The target is a lipocalin/cytosolic fatty-acid binding domain-containing protein from Campylobacterales.

Target sequence: MRLIIVLFFSLCIAYAKQTKTPLAVEYVNPINFSGLWYEIARTYNSFEKNCVAATVEYKLEKNNNYSVTNRCFEHEIDGKLIVYNGTVQALEKDNMAKIKSTYFWIFSKNYQIIYLDDYQTAVMGDKNMENVWIMNREPFLDEKKLKDILGMLENYMNIQEFIFTKQDKNGKYK

Starting binder sequence: QTVDFDNPDDTPAQQKEKFRRGVNIVEQDYLQYKANGGSLEGVPPMSIEEWEEDLLFLKRLLAE

Folding the sequences together gives this model.
């Protein structure tokens, strides 16, 4: 009896994990998604270990890829400015909902936009939701909207893993 | 050409080895770029200082 129950729960857990992966939004316009985004929150990654006031800037190029500039200040706003450059290509023609990012010209990983509110607020994540960013056009996000986004994300990840990025209220990024 | 981190079957050890191989490629490209007087086919133009900063950063991450 107990062994059968344990096997049944293991199968349910495995099946639930597969159905818990969020879908990418259907369409992301390359022009409308371009420009500057402030990082509101991130999961930990080594590239941003000591970052504050992190931003990402997408510039649409003639080949319909983005050039990408990531910026942050090390430890404190107005500390050492750290800059990374990369490229982003759409995985589906003219749709930035699913993308490949390449940094240092050889390191690549796929990401998807899983939330987009009128190109003002976005959530980007990888396939397994280990690397997730909440991004906004302003360096702050309305508290109710943030709570709603976190409530949605709770279905797919441990939201306690978020680092809430320190930002300057006037959007210091260079 | 690129080192792709999208394979779900990669273990953490396999991912670190991919990263190590990528850093070695960047370093060899840097040495060739410098030897050629600041150009290399297939590598975007950038300053020697930018390249050195990027390589130092990548090596620091690899050591962690």
């Amino acid at each position: 009896m107990r062994l059968i129950i344990v096997l049944f729960f293991s199968l349910c857990i495995a099946y639930a994990k597969q159905t818990k992966t969020p879908l990418a939004v259907e369409y992301v316009n390359p022009i409308n998604f371009s420009g500057l985004w402030y990082e509101i929150a991130r999961t930990y990654n080594s590239f941003e270990k000591n970052c504050v006031a992190a931003t990402v800037e997408y510039k649409l190029e003639k080949n319909n890829n983005y050039s990408v500039t990531n910026r942050c200040f090390e430890h404190e706003i107005d500390g050492k400015l750290i800059v990374y450059n990369g490229t982003v290509q759409a995985l589906e023609k003219d749709n930035m909902a699913k993308i490949k990012s390449t940094y240092f010209w050889i390191f690549s990983k796929n990401y998807q936009i899983i939330y987009l509110d009128d190109y003002q607020t976005a959530v980007m994540g990888d396939k397994n939701m280990e690397n997730v960013w909440i991004m906004n056009r302003e360096p702050f996000l309305d508290e109710k909207k943030l709570k709603d986004i976190l409530g949605m994300l709770e279905n797919y990840m441990n939201i306690q893993e978020f680092i809430f990025t320190k930002q300057d209220k006037n959007g210091k990024y260079k | 050409q690129t080192v792709d981190f999208d394979n779900p079957d990669d273990t953490p050890a396999q991912q670190k080895e991919k990263f190590r191989r990528g850093v070695n490629i960047v370093e060899q490209d840097y040495l060739q770029y410098k030897a050629n007087g600041g150009s290399l086919e297939g590598v975007p133009p950038m300053s020697i200082e930018e390249w050195e900063e990027d390589l130092l950063f990548l090596k620091r991450l690899l050591a962690e």

Nothing here was measured: every structure and every effect on binding is a computed prediction.

## Mutant 1: D4H

With D4H present, the binder's predicted hold on the target stayed about the same. The binder's loop residue Asp4 had only grazed target Lys100 and Ser108, whereas histidine formed a hydrogen bond to Ser108. Nearby, binder Asp6 gained contact with target Lys109 but lost a hydrogen bond to Asn110, so gains and losses may have cancelled. The starting design remained the template, the sequence on which the next mutant was built.

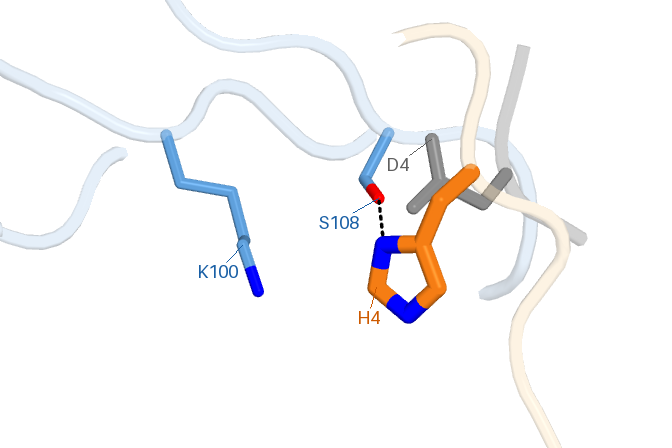
D4H, with the old side chain in gray, the new one in orange, and target Lys100 and Ser108 in blue. Here and below, any dashes link polar atoms that lie close in one sampled model; the description keeps to bonds found in a majority of the models.

## Mutant 2: F5H

Predicted binding after F5H was reduced. In the template, binder Phe5 lay against target Phe107 while its backbone hydrogen-bonded to that of Ser108. The mutant could not be placed reliably on the target, so its contacts were unknown. Histidine is smaller and more polar than phenylalanine, and was plausibly a poorer partner for the target's aromatic ring. Phe5 was retained.

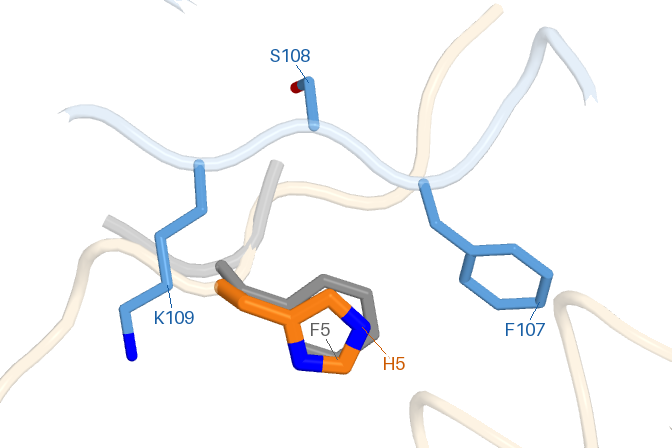
F5H beside target Phe107, Ser108 and Lys109.

## Mutant 3: V3N+E64Q

The V3N+E64Q variant was expected to bind more weakly than the template. Binder Val3 had paired its backbone with target Ile106 and Ser108, and binder Glu64 had formed a salt bridge with target Lys49. Asparagine favors strand geometry less than valine does, and glutamine lacks the charge for a salt bridge. Either could have mattered, but the mutations came together and gave no trustworthy model of the complex. Neither was kept.

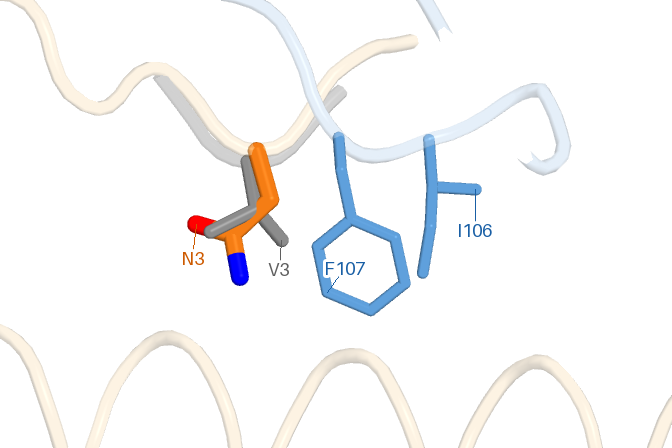
V3N beside target Ile106 and Phe107.

## Mutant 4: D54M

Once D54M was present, the modelled hold on the target tightened greatly. Asp54, in the binder's second helix, had rested against target Phe104; methionine kept that contact and also reached Trp105. A carboxylate is costly to shield from water, so a flexible, nonpolar side chain probably suited these aromatic rings much better. This mutant became the template.

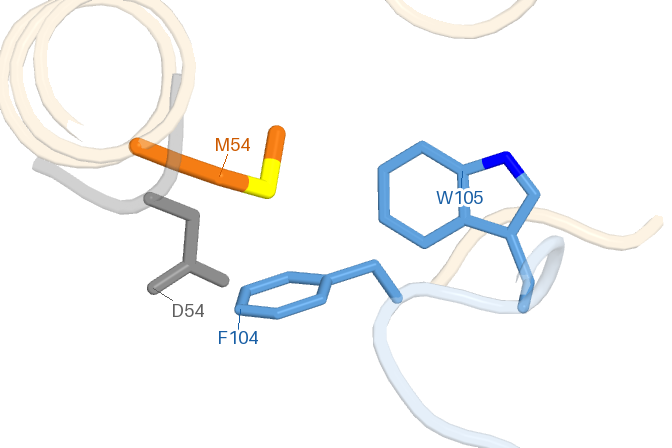
D54M with target Phe104 and Trp105.

## Mutant 5: L58P

Computed binding after L58P fell sharply. Leu58, a turn further along the binder's second helix, had nestled against target Phe104 and Phe107. Proline made no lasting contact with the target, and binder Phe57 also lost touch with Phe104. Because proline cannot donate a backbone hydrogen bond, it may have distorted the helix as well as removing a hydrophobic contact. Leu58 stayed.

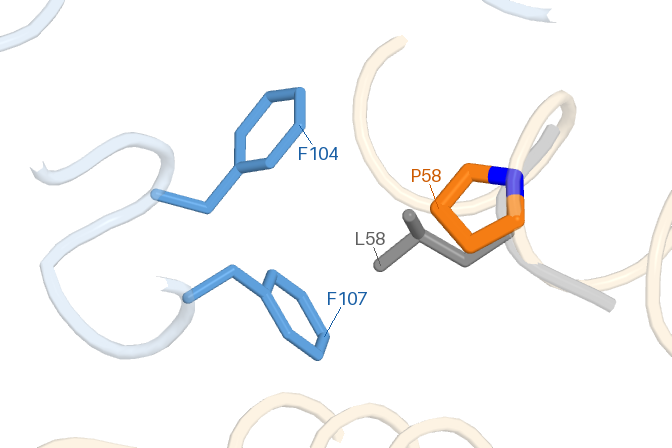
L58P with target Phe104 and Phe107.

## Mutant 6: D6S

The D6S variant was predicted to bind more strongly than the template. Serine in this binder loop still touched target Asn110 and hydrogen-bonded to its backbone, but aspartate's additional hydrogen bond to that residue was gone. Binder Leu61 also lost contact with target Ser46. These contacts did not explain the improvement. D6S was carried forward alongside D54M.

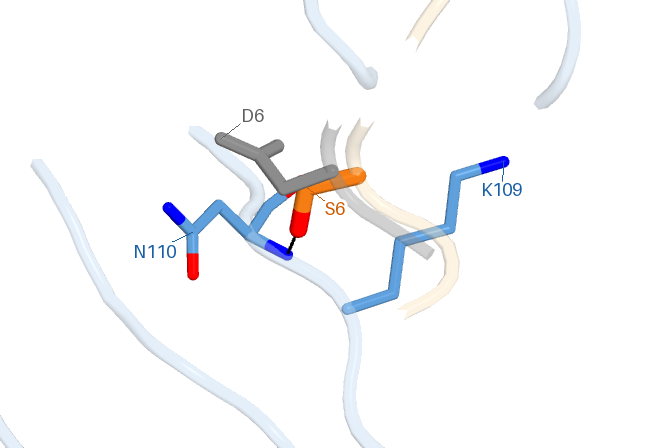
D6S next to target Lys109 and Asn110.

## Mutant 7: M46V

With M46V in place, the binder's predicted grip loosened greatly. Both methionine and valine at this loop position touched target Trp105, but in the mutant binder Val26 no longer did. The shorter, branched valine may have changed how the surrounding binder residues fitted around the large indole ring, a reminder that hydrophobic side chains are not interchangeable. The template kept Met46.

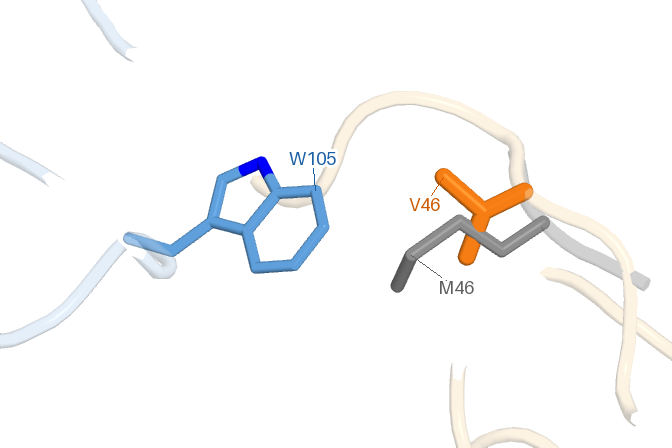
M46V near target Trp105, with the old binder laid onto the new pose.

## Mutant 8: Q15K+W51F

Modelled binding after Q15K+W51F improved. In the binder's first helix, Gln15 had only brushed target Glu130, whereas lysine formed a salt bridge with it. In the second helix, Phe51 met target Trp105 as tryptophan had. Elsewhere, binder Leu61 regained target Ser46 and binder Glu64 re-formed its salt bridge with target Lys49, while binder Phe57 lost target Phe104.

The new charge pair was an appealing explanation, but neither mutation was tested alone, and the smaller ring might also have fitted better. Both entered the template.

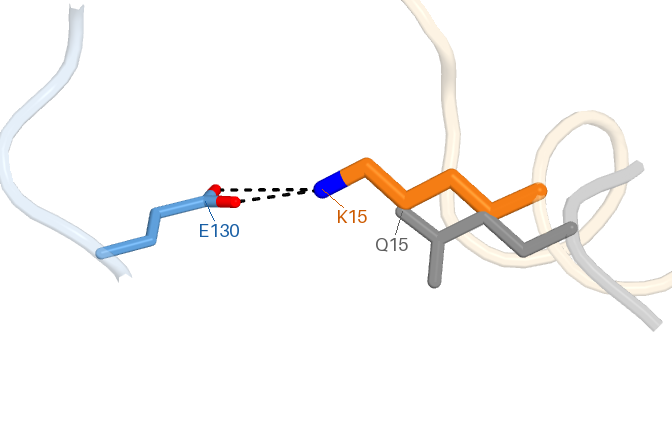
Q15K with target Glu130.

## Mutant 9: L61I

The L61I variant was expected to bind on par with the template. Near the end of the binder's second helix, isoleucine contacted target Ser46 and Phe47 just as leucine had, and binder Phe19 picked up a contact with Phe47. The two side chains are equal in size and similarly nonpolar, and the site appeared to accept either shape. The template was left unchanged.

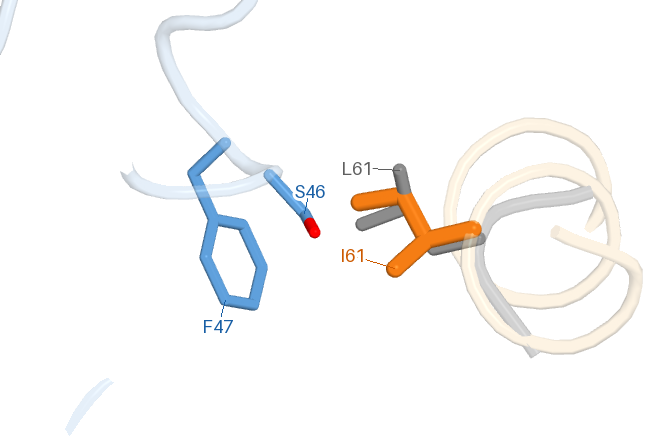
L61I beside target Ser46 and Phe47.

## Mutant 10: D9A+V26K

Given D9A+V26K, the computed hold on the target became far looser. Binder loop position 9 had no persistent target contact before or after. Val26, in the binder's first helix, had touched target Trp105 and Ile106; lysine kept only Ile106, and binder Asp29 lost its hydrogen bond to Trp105. New contacts from binder Asp4 to target Ser108 and from binder Phe57 to target Phe104 did not compensate.

A charge beside this hydrophobic patch was the likelier cause, although an effect of D9A on the loop could not be excluded. Both mutations were dropped.

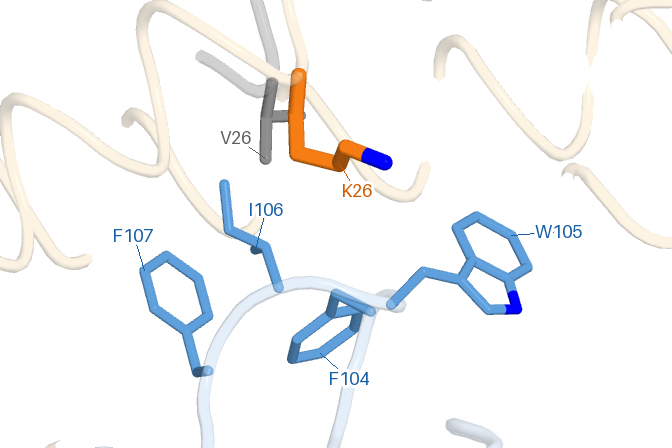
V26K with target Phe104, Trp105, Ile106 and Phe107.

## Mutant 11: E50Q

Predicted binding after E50Q was essentially unchanged. Neither glutamate nor glutamine at this position in the binder's second helix engaged the target steadily, which probably explained why removing the charge mattered little. Binder Leu61 lost its contact with target Ser46 at no evident cost. The template kept Glu50.

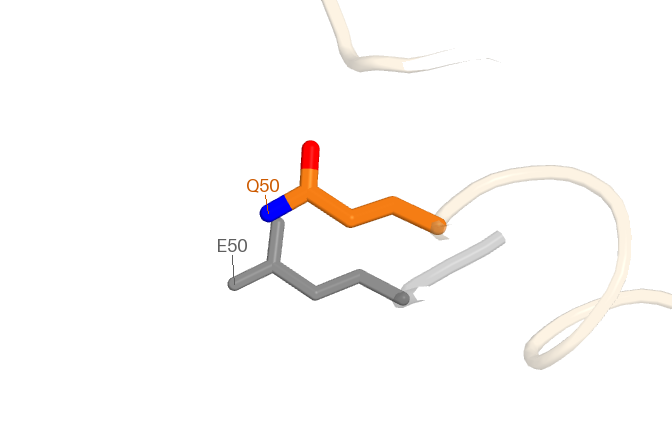
E50Q, with no target residue close enough to be drawn.

## Mutant 12: I25R+M54I+L61I

The I25R+M54I+L61I variant showed stronger modelled binding than the template. In the binder's first helix, Arg25 leaned on target Ile106 as isoleucine had, perhaps using the nonpolar stem of its side chain. Binder Ile54 kept target Phe104 but gave up methionine's contact with Trp105, and binder Ile61 still met target Ser46 and Phe47. Binder Thr2 gained packing and a hydrogen bond with target Ser108, and binder Phe57 returned to target Phe104.

L61I alone had been neutral, which pointed to the other mutations or to the combination, without singling one out. The result also suggested that a nonpolar residue at position 54 could serve without reaching Trp105. All three mutations were carried forward.

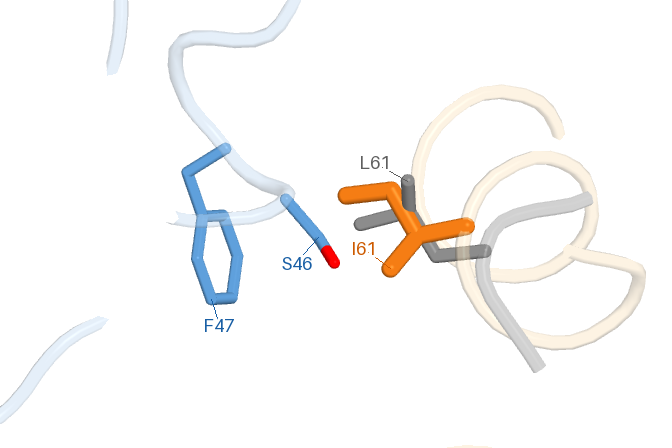
L61I in the triple mutant, with target Ser46 and Phe47.

## Mutant 13: V43L+E64D

With V43L+E64D present, the predicted hold loosened. Leu43 in the binder's loop still touched target Trp105, as valine had, and binder Asp64 preserved the salt bridge to target Lys49. The contacts therefore offered no explanation. Leucine's extra bulk or aspartate's shorter reach might have strained the fit, and neither mutation was adopted.

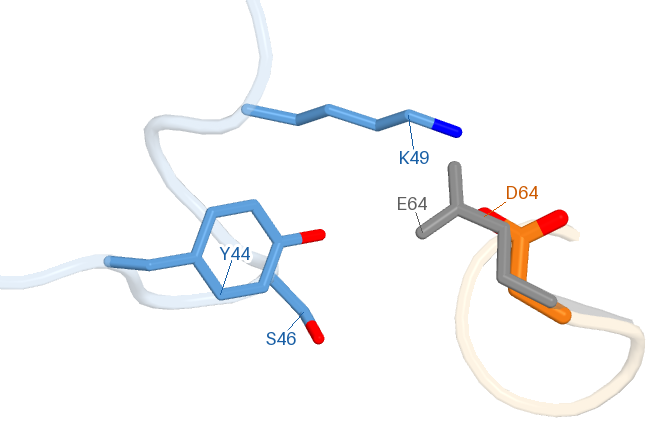
E64D with target Tyr44, Ser46 and Lys49.

## Mutant 14: P44I

Computed binding after P44I was greatly reduced. Pro44, in the loop between the binder's helices, had lain against target Trp105, whereas isoleucine found no stable contact. Proline rings often stack well on aromatic side chains and also restrict the backbone, so the mutation may have cost both a packing surface and the loop's shape. Pro44 stayed.

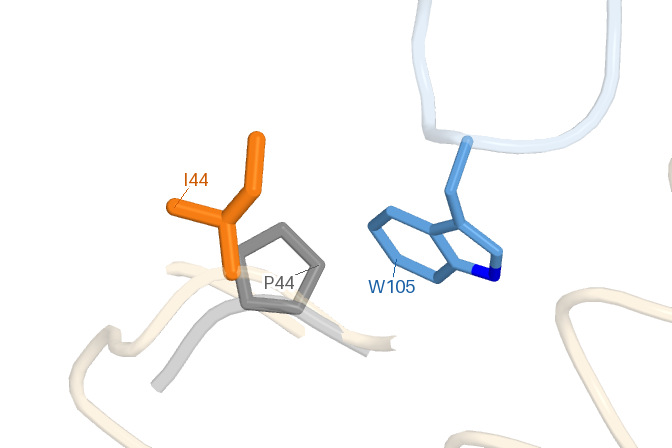
P44I near target Trp105.

## Mutant 15: G22S+L58D

The G22S+L58D variant was expected to bind far more weakly than the template. Gly22, in the binder's first helix, had scarcely reached target Ile106 and Phe107, while serine made contact with Phe107. Binder Asp58 remained against target Phe104 and Phe107, and binder Val3 gained a backbone hydrogen bond to target Ser108.

Keeping contacts was evidently not enough. Burying a carboxylate between aromatic rings was probably costly, echoing the result at position 54, though crowding by Ser22 may have contributed. The template did not change.

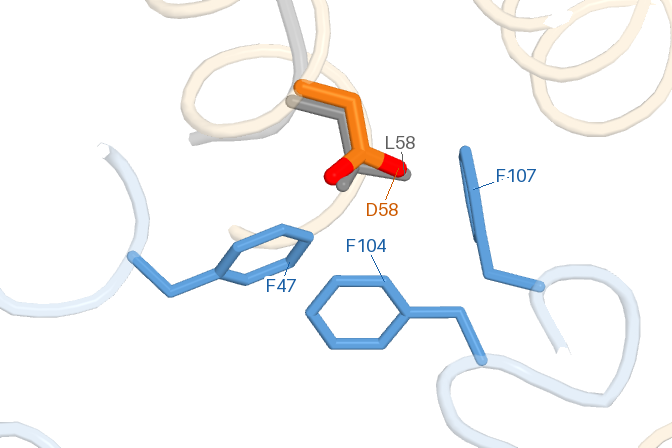
L58D among target Phe47, Phe104 and Phe107.

## Mutant 16: G22K+I61N

With G22K+I61N in place, the modelled grip weakened greatly. Unlike glycine, binder Lys22 pressed against target Ile106 and Phe107 and hydrogen-bonded to the Ile106 backbone. Binder Asn61 kept isoleucine's contacts with target Ser46 and Phe47 and added a hydrogen bond to the Phe47 backbone. However, binder Thr2 lost its packing and hydrogen bond with target Ser108, and binder Val3 lost its packing against Ile106.

The long lysine may have displaced the binder's N-terminal segment, and asparagine may have suited the aromatic surface poorly; their effects could not be separated. Neither was kept.

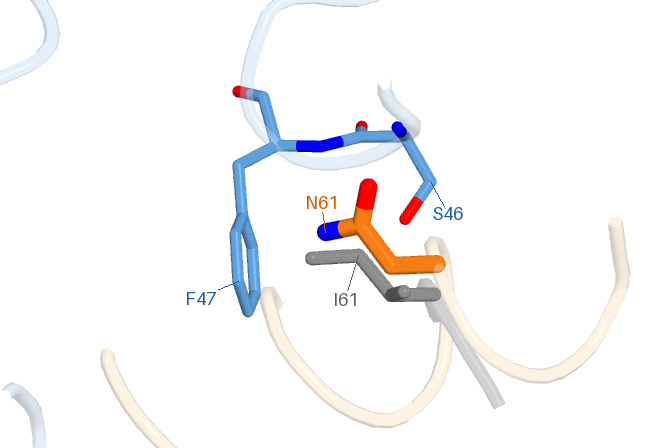
I61N beside target Ser46 and Phe47.

## The overall design and the target's preferences

Mutant 12 was the best design overall, with far stronger predicted binding than the start. It carried D6S+Q15K+I25R+W51F+D54I+L61I.

Final binder sequence: QTVDFSNPDDTPAQKKEKFRRGVNRVEQDYLQYKANGGSLEGVPPMSIEEFEEILLFLKRILAE

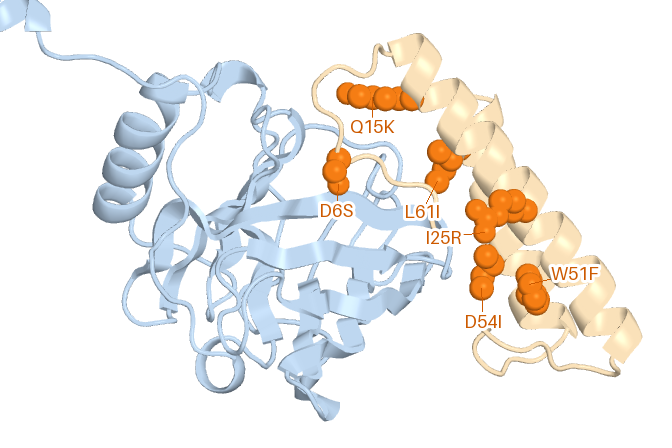
The whole final complex, with the target in pale blue, the binder in pale orange, and side chains that differ from the start as orange spheres.

The predictions favored a binder that surrounded the target's hydrophobic run of Phe104, Trp105, Ile106 and Phe107 with closely fitting nonpolar groups. On the binder's second helix, that meant methionine or isoleucine at 54 and leucine at 58, with Phe57 and either leucine or isoleucine at 61 covering target Phe47. Around target Trp105, the preferred binder residues were Val26, Val43, Pro44, Met46 and an aromatic ring at 51, with Asp29 supplying a hydrogen bond.

Along the target's strand, the favored design paired the backbones of binder Val3 and Phe5 with the target's own, and set the Phe5 ring against target Phe107. Polar side chains were favored where they had polar partners: binder Ser6 at target Asn110, Lys15 at target Glu130 and Glu64 at target Lys49, although neither salt bridge was tested in isolation.

The predictions argued against aspartate facing the target's phenylalanines, proline at binder position 58, histidine at 5, and branched replacements for Pro44 or Met46. Combined mutations also cautioned against lysine at 26 and enlarging Gly22. Additional hydrogen bonds did not rescue mutants that disturbed this hydrophobic core.